The target is a C-type lectin domain-containing protein from Biomphalaria glabrata.

Target sequence: MSCVKEGNRCSSFVFQAKTLSCVIGSTVVSTPSARSVEHTLYWIEQPVACPKRNLTLVTIDSIDSCLWFSYPVLANRSEASRNCTSNGGNLISVRSLNKLVVLRNSTFNTNLWTVGFLWIGLMFDKVNQTYYWDDDGSEINSDWQIEFFKNATILSTNDTCVSYYAIIWNSAFRYFCNMNLNYACEIYV

Starting minibinder: MVEVVDLKDGHVSVNVYDEDNPDEDPIANIIAKVDEDGKLKAIYPTQITKEEAEEYLEEAQEKYDAR

The predicted pose of the binder on its target:
């Protein structure tokens, strides 16, 4: 049996009781019959799964993504971003409090926070004076920006890189782009 | 060379600069809490070794005490 959905999990199958066979995906005519109920179409909702063993599936704001964490590997911002994109993902986009809470909960036992700062997929655009997400270039929501940076202190005025500090302040910061930090990557599924 | 920058809640940022390039971004950063005795207690980062951090903190302590 084959799945007809390219790049996705198979979501349906047809059971052919007469031949004791299954067709996965869409309707397939294999052995016609005169009976009125010869084929029963079954919809199997395939669970979302991450493409690799070392990724963690999370559902945040009804969006599924696969996370992986760099611990104990450290990198500067550009290296961290490159490591995420070379694996088909991006540095994590923390667009909401719900996403932040899930991120913290999923990393509770991982020592991800041993340095305290985490590279995230947010950057500052010096020309427009706005923050934007790495994955799609969209500007941060202004109400979320106020909350996400609520405890920030300016460490450098020239940096465009953004990290998240979880130990004491639970706040995003503009941080020195050349510092080696832990980071989190994600792929939307 | 170190710079000590005040942060919130009794903490400081210890910014470490390359002496040959002091106008460039820091080569290391340590976040430390100031305890009741005025001692800088690092949250030991994985950016540098513990031994390197302790050396920088000794220099930072001297600058902090001189303030």
């Amino acid at each position: 049996m084959s799945c007809v959905k390219e790049g996705n999990r198979c979501s349906s199958f047809v059971f052919q009781a007469k031949t004791l066979s299954c067709v996965i995906g869409s309707t397939v005519v294999s052995t016609p019959s005169a009976r009125s109920v010869e084929h029963t179409l079954y919809w199997i909702e395939q669970p979302v799964a991450c493409p690799k063993r070392n990724l963690t599936l999370v559902t945040i704001d009804s969006i599924d993504s696969c996370l992986w964490f760099s611990y104990p590997v450290l990198a500067n911002r550009s290296e961290a971003s490159r490591n995420c994109t070379s694996n088909g993902g991006n540095l994590i986009s923390v667009r909401s409090l719900n996403k932040l809470v899930v991120l913290r909960n999923s990393t509770f036992n991982t020592n991800l926070w041993t340095v305290g700062f985490l590279w995230i997929g947010l950057m500052f655009d010096k020309v427009n004076q706005t923050y934007y997400w790495d994955d799609d270039g969209s500007e941060i929501n202004s109400d979320w920006q106020i909350e996400f940076f609520k405890n920030a202190t300016i460490l450098s005025t020239n940096d465009t890189c953004v990290s998240y500090y979880a130990i004491i302040w639970n706040s995003a910061f503009r941080y020195f782009c050349n510092m080696n930090l832990n980071y989190a990557c994600e792929i939307y599924v | 060379m170190v710079e000590v920058v005040d942060l919130k809640d009794g903490h400081v940022s210890v910014n470490v600069y390359d002496e040959d390039n002091p106008d460039e971004d820091p080569i290391a950063n340590i976040i430390a809490k100031v305890d009741e005795d005025g001692k800088l207690k690092a949250i030991y980062p994985t950016q540098i070794t513990k031994e390197e951090a302790e050396e920088y903190l000794e220099e930072a302590q001297e600058k902090y005490d001189a303030r």

All structures and outcomes here come from computation, and none has been measured.

Trial 1 makes the replacements I27K/N29H in the binder's third strand. I27 only grazes target M179, while N29 hydrogen-bonds to target Y175 and rests against it and F176. The variant is a better predicted binder and becomes the parent sequence. H29 keeps these contacts and adds target F117 and L155, whereas K27 stays marginal. The ring's wider coverage may help, though neither replacement is tested alone.

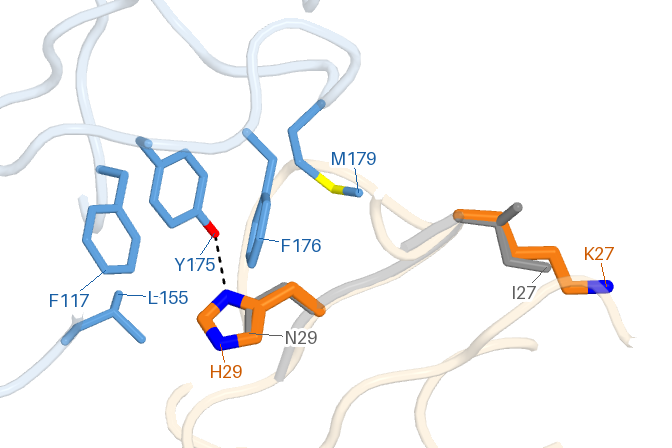
I27K/N29H by target F117, L155, Y175, F176 and M179, with old side chains gray, new ones orange and target residues blue. The close-ups each come from a single predicted structure, whose polar contacts are dashed; a bond that most other predictions lack is treated as absent in the text.

Trial 2 is D25E/I43L. The binder's loop residue D25 lies against target F176, near the like charge of D159, and I43 in strand 4 brushes target Y165 and I167. The pair is predicted to bind far more weakly, so the parent sequence stays. No reliable complex emerges to show why two such conservative replacements do so much.

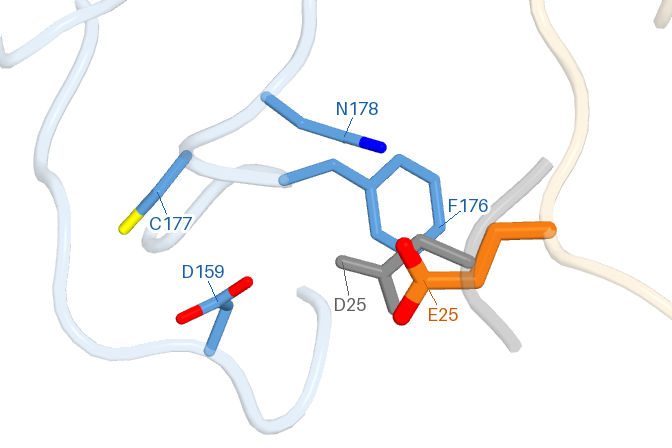
D25E beside target D159, F176 and N178.

Trial 3 tests H11M/T46N. H11 in strand 2 sits against target I168 and W169, and T46 in strand 4 meets target T114. This gives a poorer predicted binder, which is dropped. M11 keeps both neighbors, and N46 contacts target V115 and hydrogen-bonds to N182. These contacts do not account for the decline.

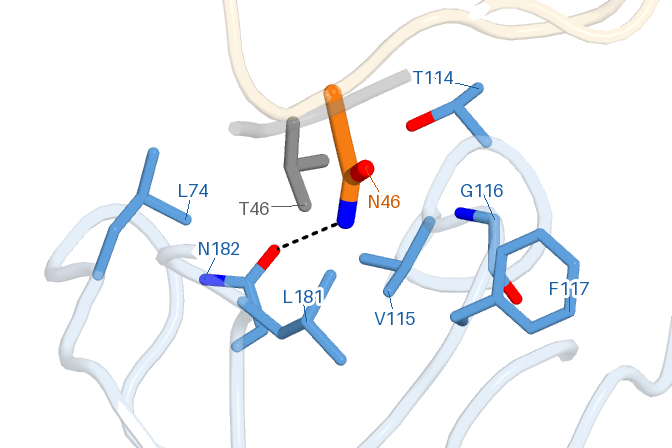
T46N near target T114, V115 and N182.

In trial 4, L7Y/I31M alters two aliphatic residues in strands 1 and 3. Both touch target W169, and I31 also touches F117. Predicted binding is much weaker, and the parent sequence is kept. The variant cannot be placed with confidence; a bulky ring or a longer, flexible chain may fit poorly around the tryptophan.

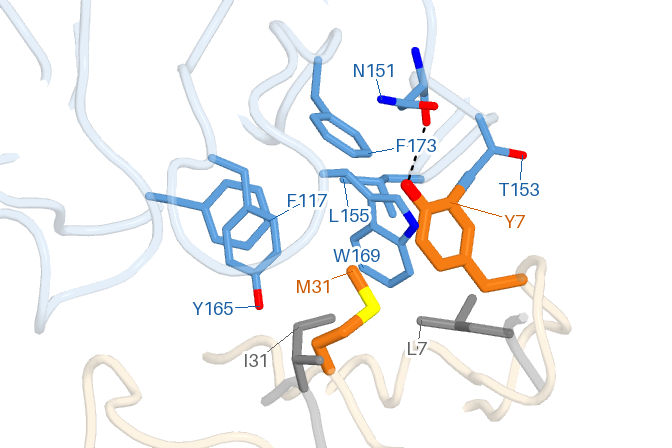
L7Y/I31M around target F117, L155 and W169.

Trial 5 introduces K8L/Q47E. K8 in strand 1 leans on target I154, and the loop residue Q47 skims target L74, M179, N180 and L181. The result is a much poorer predicted binder and is discarded. Contacts hardly change, with L8 still on target I154 and E47 still peripheral. The shift toward negative charge could matter, but the contacts offer no explanation.

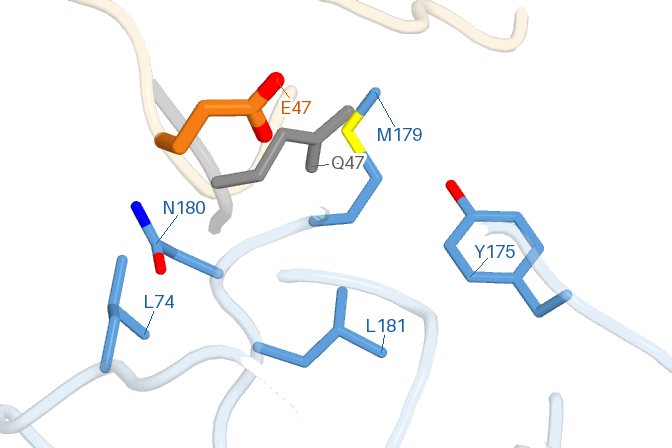
Q47E next to target M179, N180 and L181.

Trial 6 is P26L/H29V. The loop residue P26 rests on target F176 and makes a backbone hydrogen bond to N178. H29 bonds to target Y175 amid F117, L155 and F176. The variant is predicted to bind far more weakly and is set aside. Its pose is uncertain, but valine's side chain cannot hydrogen-bond, and losing proline may loosen the loop.

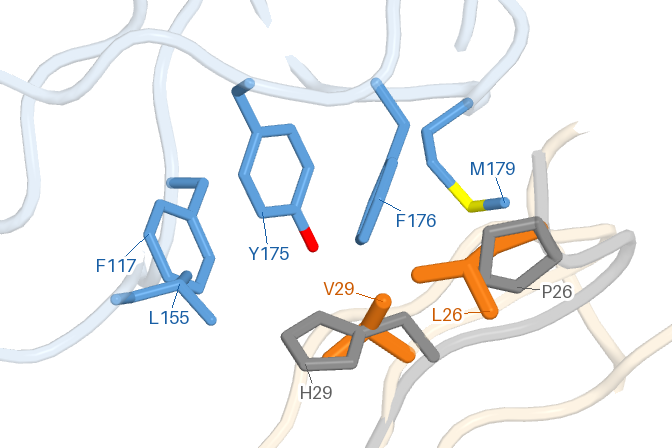
P26L/H29V laid onto the parent's pose, by target F117, Y175 and F176.

Trial 7 combines L7F/K27E, where L7 contacts target W169 and K27 is just within reach of target M179. A much poorer predicted binder results, leaving the parent sequence in place. Yet F7 spreads across target I154, L155, W169 and F173, and E27 remains marginal. The added hydrophobic contact is evidently not enough, and either the ring or the charge reversal could be responsible.

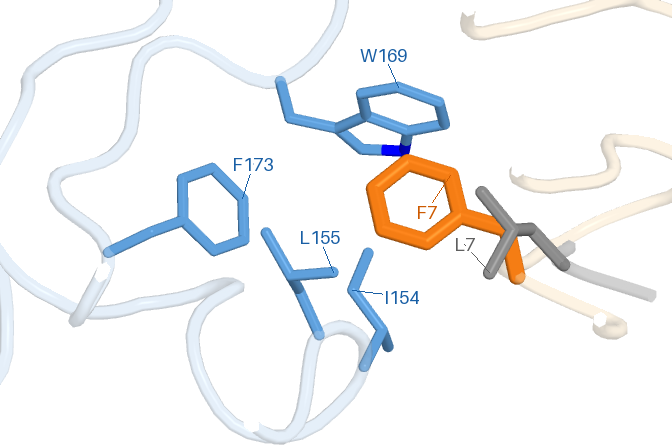
L7F among target I154, L155, W169 and F173.

Trial 8, D25L/K27R, replaces the acid near target D159 and F176 and the lysine at the edge of target M179. Binding is predicted to be far weaker, and neither replacement is kept. There is no dependable pose to inspect, but removing the like-charge pairing brings no benefit in this combination.

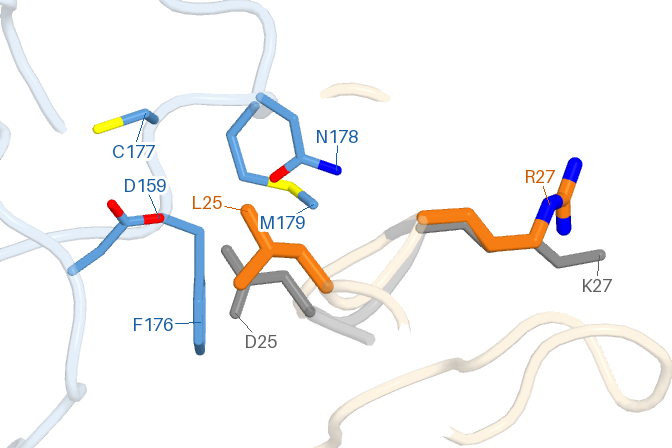
D25L/K27R near target D159, F176 and M179.

Trial 9 makes K8N/D25F, changing the binder's contacts with target I154 and with F176 and D159, respectively. It is a far poorer predicted binder than the parent sequence, which stands. The complex is unresolved. An aromatic ring may be ill-suited beside the target's aspartate, although the shortened residue 8 could equally be the cause.

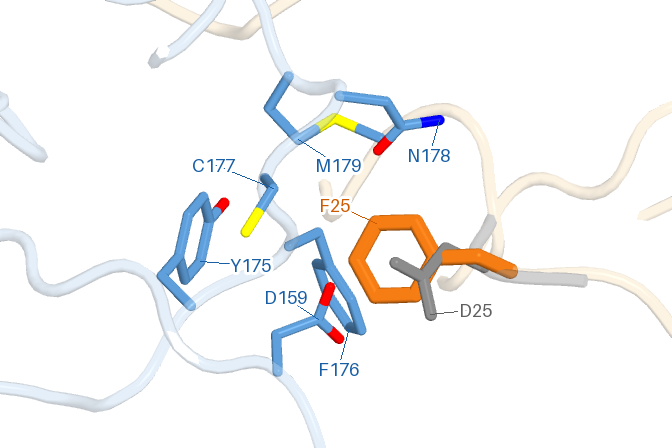
D25F laid onto the parent's pose, near target D159, F176 and N178.

In trial 10, L7I/T46V alters the residues touching target W169 and T114, respectively. The variant is predicted to bind more weakly and is not retained. I7 meets target I154 instead of W169, and V46 only skims target W113. Leucine's shape may reach the tryptophan better, and valine lacks threonine's hydroxyl.

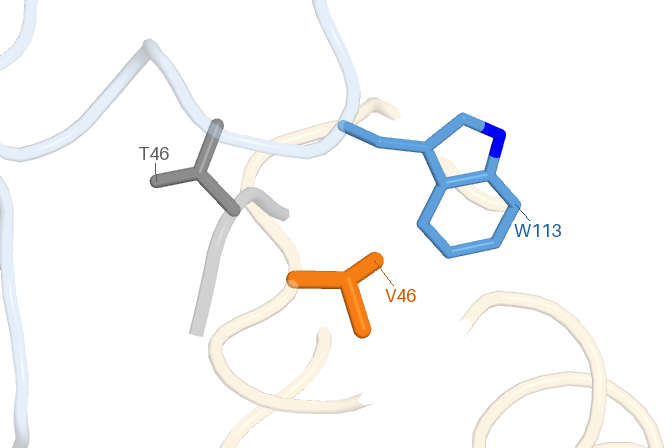
T46V by target W113, with the old binder laid onto the new pose.

Trial 11 is D25R/H29V. D25 lies near target D159 and F176, and H29 bonds to target Y175 within the aromatic patch. Predicted binding weakens greatly, so the parent sequence remains. R25 does form a salt bridge with target D159. However, V29 touches only target F176 and M179, losing the hydrogen bond, and binder I31 loses target W169. These losses plausibly outweigh the new charge pair.

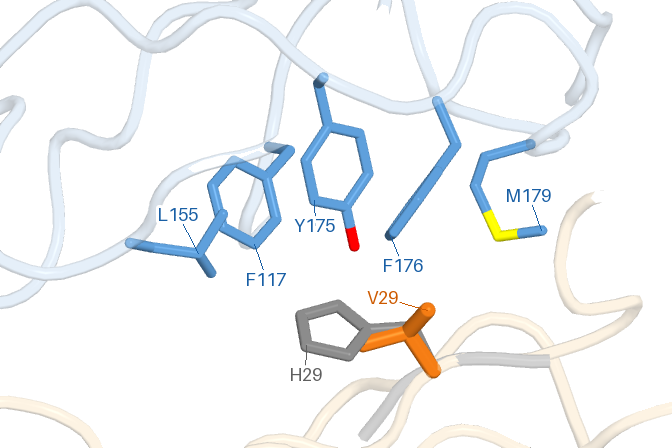
H29V by target F117, L155, Y175 and F176.

Trial 12 brings in I31V/Y44F. I31 contacts target F117 and W169, while Y44 in strand 4 has only a glancing contact with target T114. The outcome is a poorer predicted binder, which is passed over. V31 keeps both partners, and F44 settles against target G116, F117 and L181. The smaller valine may fill its space less well, or the tyrosine hydroxyl may be missed.

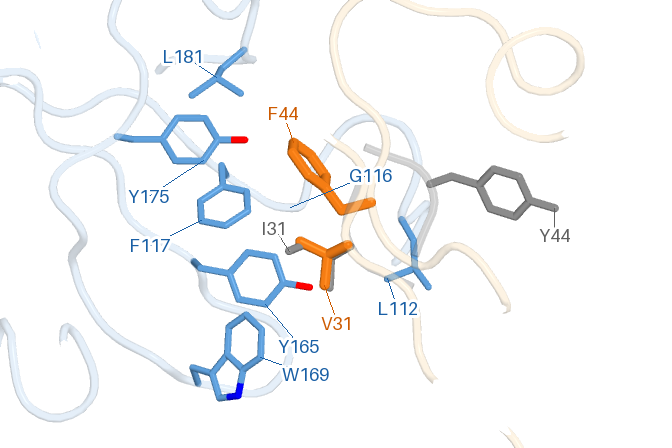
I31V/Y44F near target G116, F117, W169 and L181.

Trial 13, I31L/T46Y, changes the binder residues lying against target F117 and W169 and against T114, respectively. The pair is predicted to bind much more weakly and is dropped. Without a credible pose the cause is open: leucine shifts the branch point, and tyrosine needs far more room than threonine.

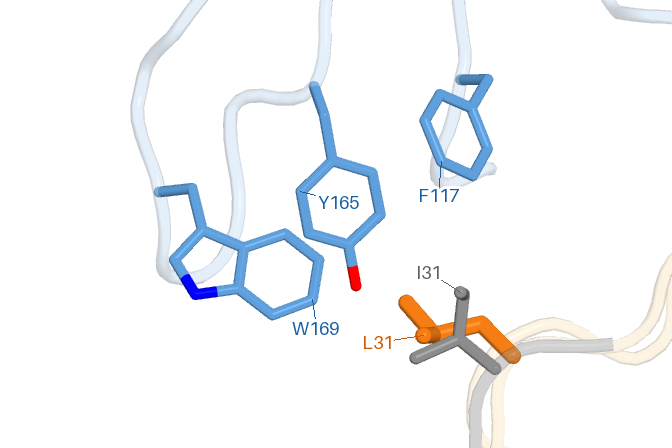
I31L beside target F117, Y165 and W169.

Trial 14 is P26Y/H29V, replacing the proline at target F176 and N178 and the histidine bonded to target Y175. It yields a far poorer predicted binder, and the parent sequence carries on. No firm placement is found. All three variants with V29 decline sharply, which suggests a need for a polar side chain there, though each has a second replacement.

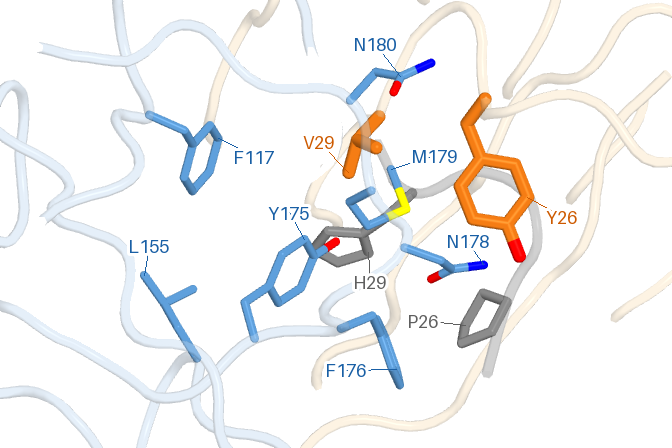
P26Y/H29V by target Y175, F176 and N178.

Trial 15 tests D25V/I43V. D25 neighbors target D159 and F176, and I43 lightly contacts target Y165 and I167. The variant is predicted to bind far more weakly and is discarded. Its position on the target is unclear. As with leucine and phenylalanine, a nonpolar residue at binder position 25 accompanies a large loss.

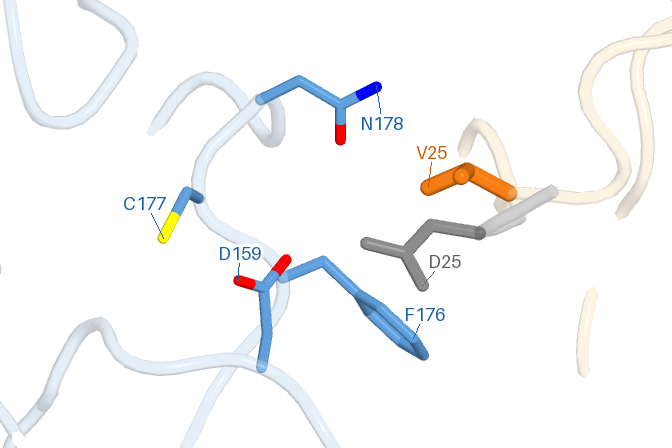
D25V near target D159, F176 and N178.

Trial 16 pairs D25E/Q47N. D25 sits by target D159 and F176, while Q47 hovers at the edge of target L74 and M179 to L181. This variant is predicted to bind more tightly and becomes the parent sequence. N47 contacts target M179 and hydrogen-bonds to both the backbone and side chain of N180. E25 reaches target N178, still near D159, and binder T46 gains a bond to target Y175. The shorter amide probably fits this loop well, though the credit cannot be divided. Since E25 is tolerated here, I43L becomes the likelier source of the loss in trial 2.

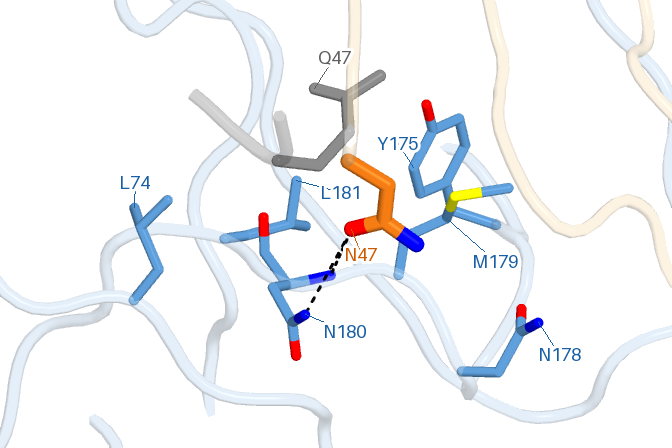
Q47N beside target M179, N180 and L181.

Trial 17 makes H29N/Y44S. In the current parent sequence, H29 bonds to target Y175 and also touches L155, F176 and M179. Y44 lies along target V115, G116 and F117, bonding to the V115 backbone. The variant is a better predicted binder and is adopted. N29 keeps the bond to target Y175, and S44 hydrogen-bonds to target Y165. Binder L7 regains target W169, lost in trial 16, and binder K8 bonds to target N151. Smaller side chains may let the sheet seat better; histidine's ring at position 29 is evidently dispensable.

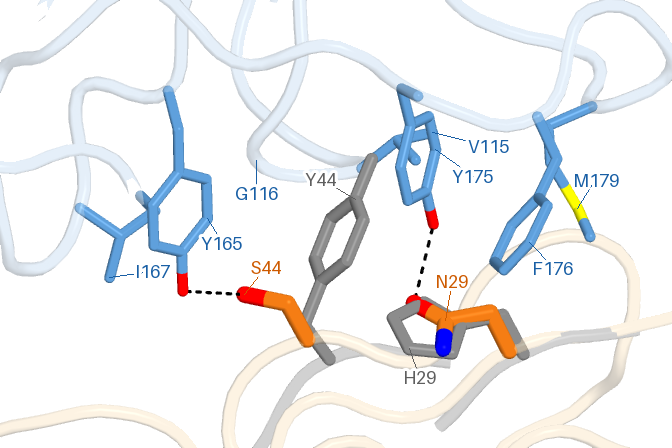
H29N/Y44S near target V115, Y165, Y175 and F176.

The best design overall is that of trial 17. It carries D25E/I27K/Y44S/Q47N, with position 29 back to asparagine, and is predicted to bind far more tightly than the start, with a confidently modelled interface.

Final sequence: MVEVVDLKDGHVSVNVYDEDNPDEEPKANIIAKVDEDGKLKAISPTNITKEEAEEYLEEAQEKYDAR

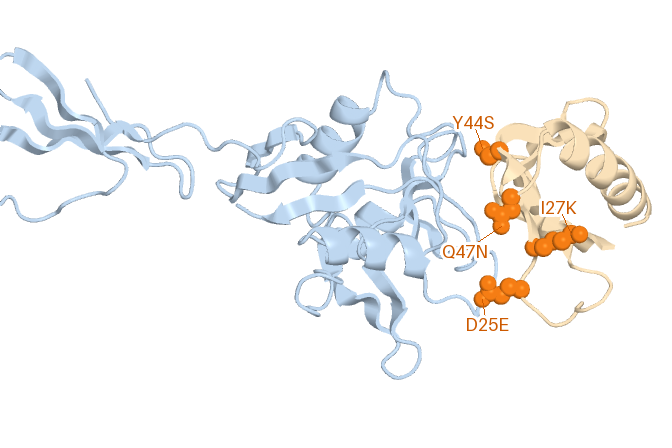
The final complex, with the target pale blue, the binder pale orange and side chains that differ from the start as orange spheres.

The predictions favor a binder sheet that covers the target's aromatic residues and surrounds them with hydrogen bonds. Binder L7 and I31 supply aliphatic contact with target W169, with I31 also meeting F117, and binder K8, D9 and H11 gather around the same tryptophan. Binder P26 lies on target F176, and I43 on target I168. Among polar positions, the favored binder residues are asparagine or histidine at 29 and threonine at 46 for target Y175, serine at 44 for target Y165, and asparagine at 47 for target N180. Binder position 25 stays acidic in every improved design, despite nearby target D159.

With the caution that every replacement was tested in a pair, the predictions argue against valine at binder position 29, nonpolar residues at 25 and aromatic rings at 7. They also disfavor replacing binder P26, I31, I43 or T46, even with a close relative.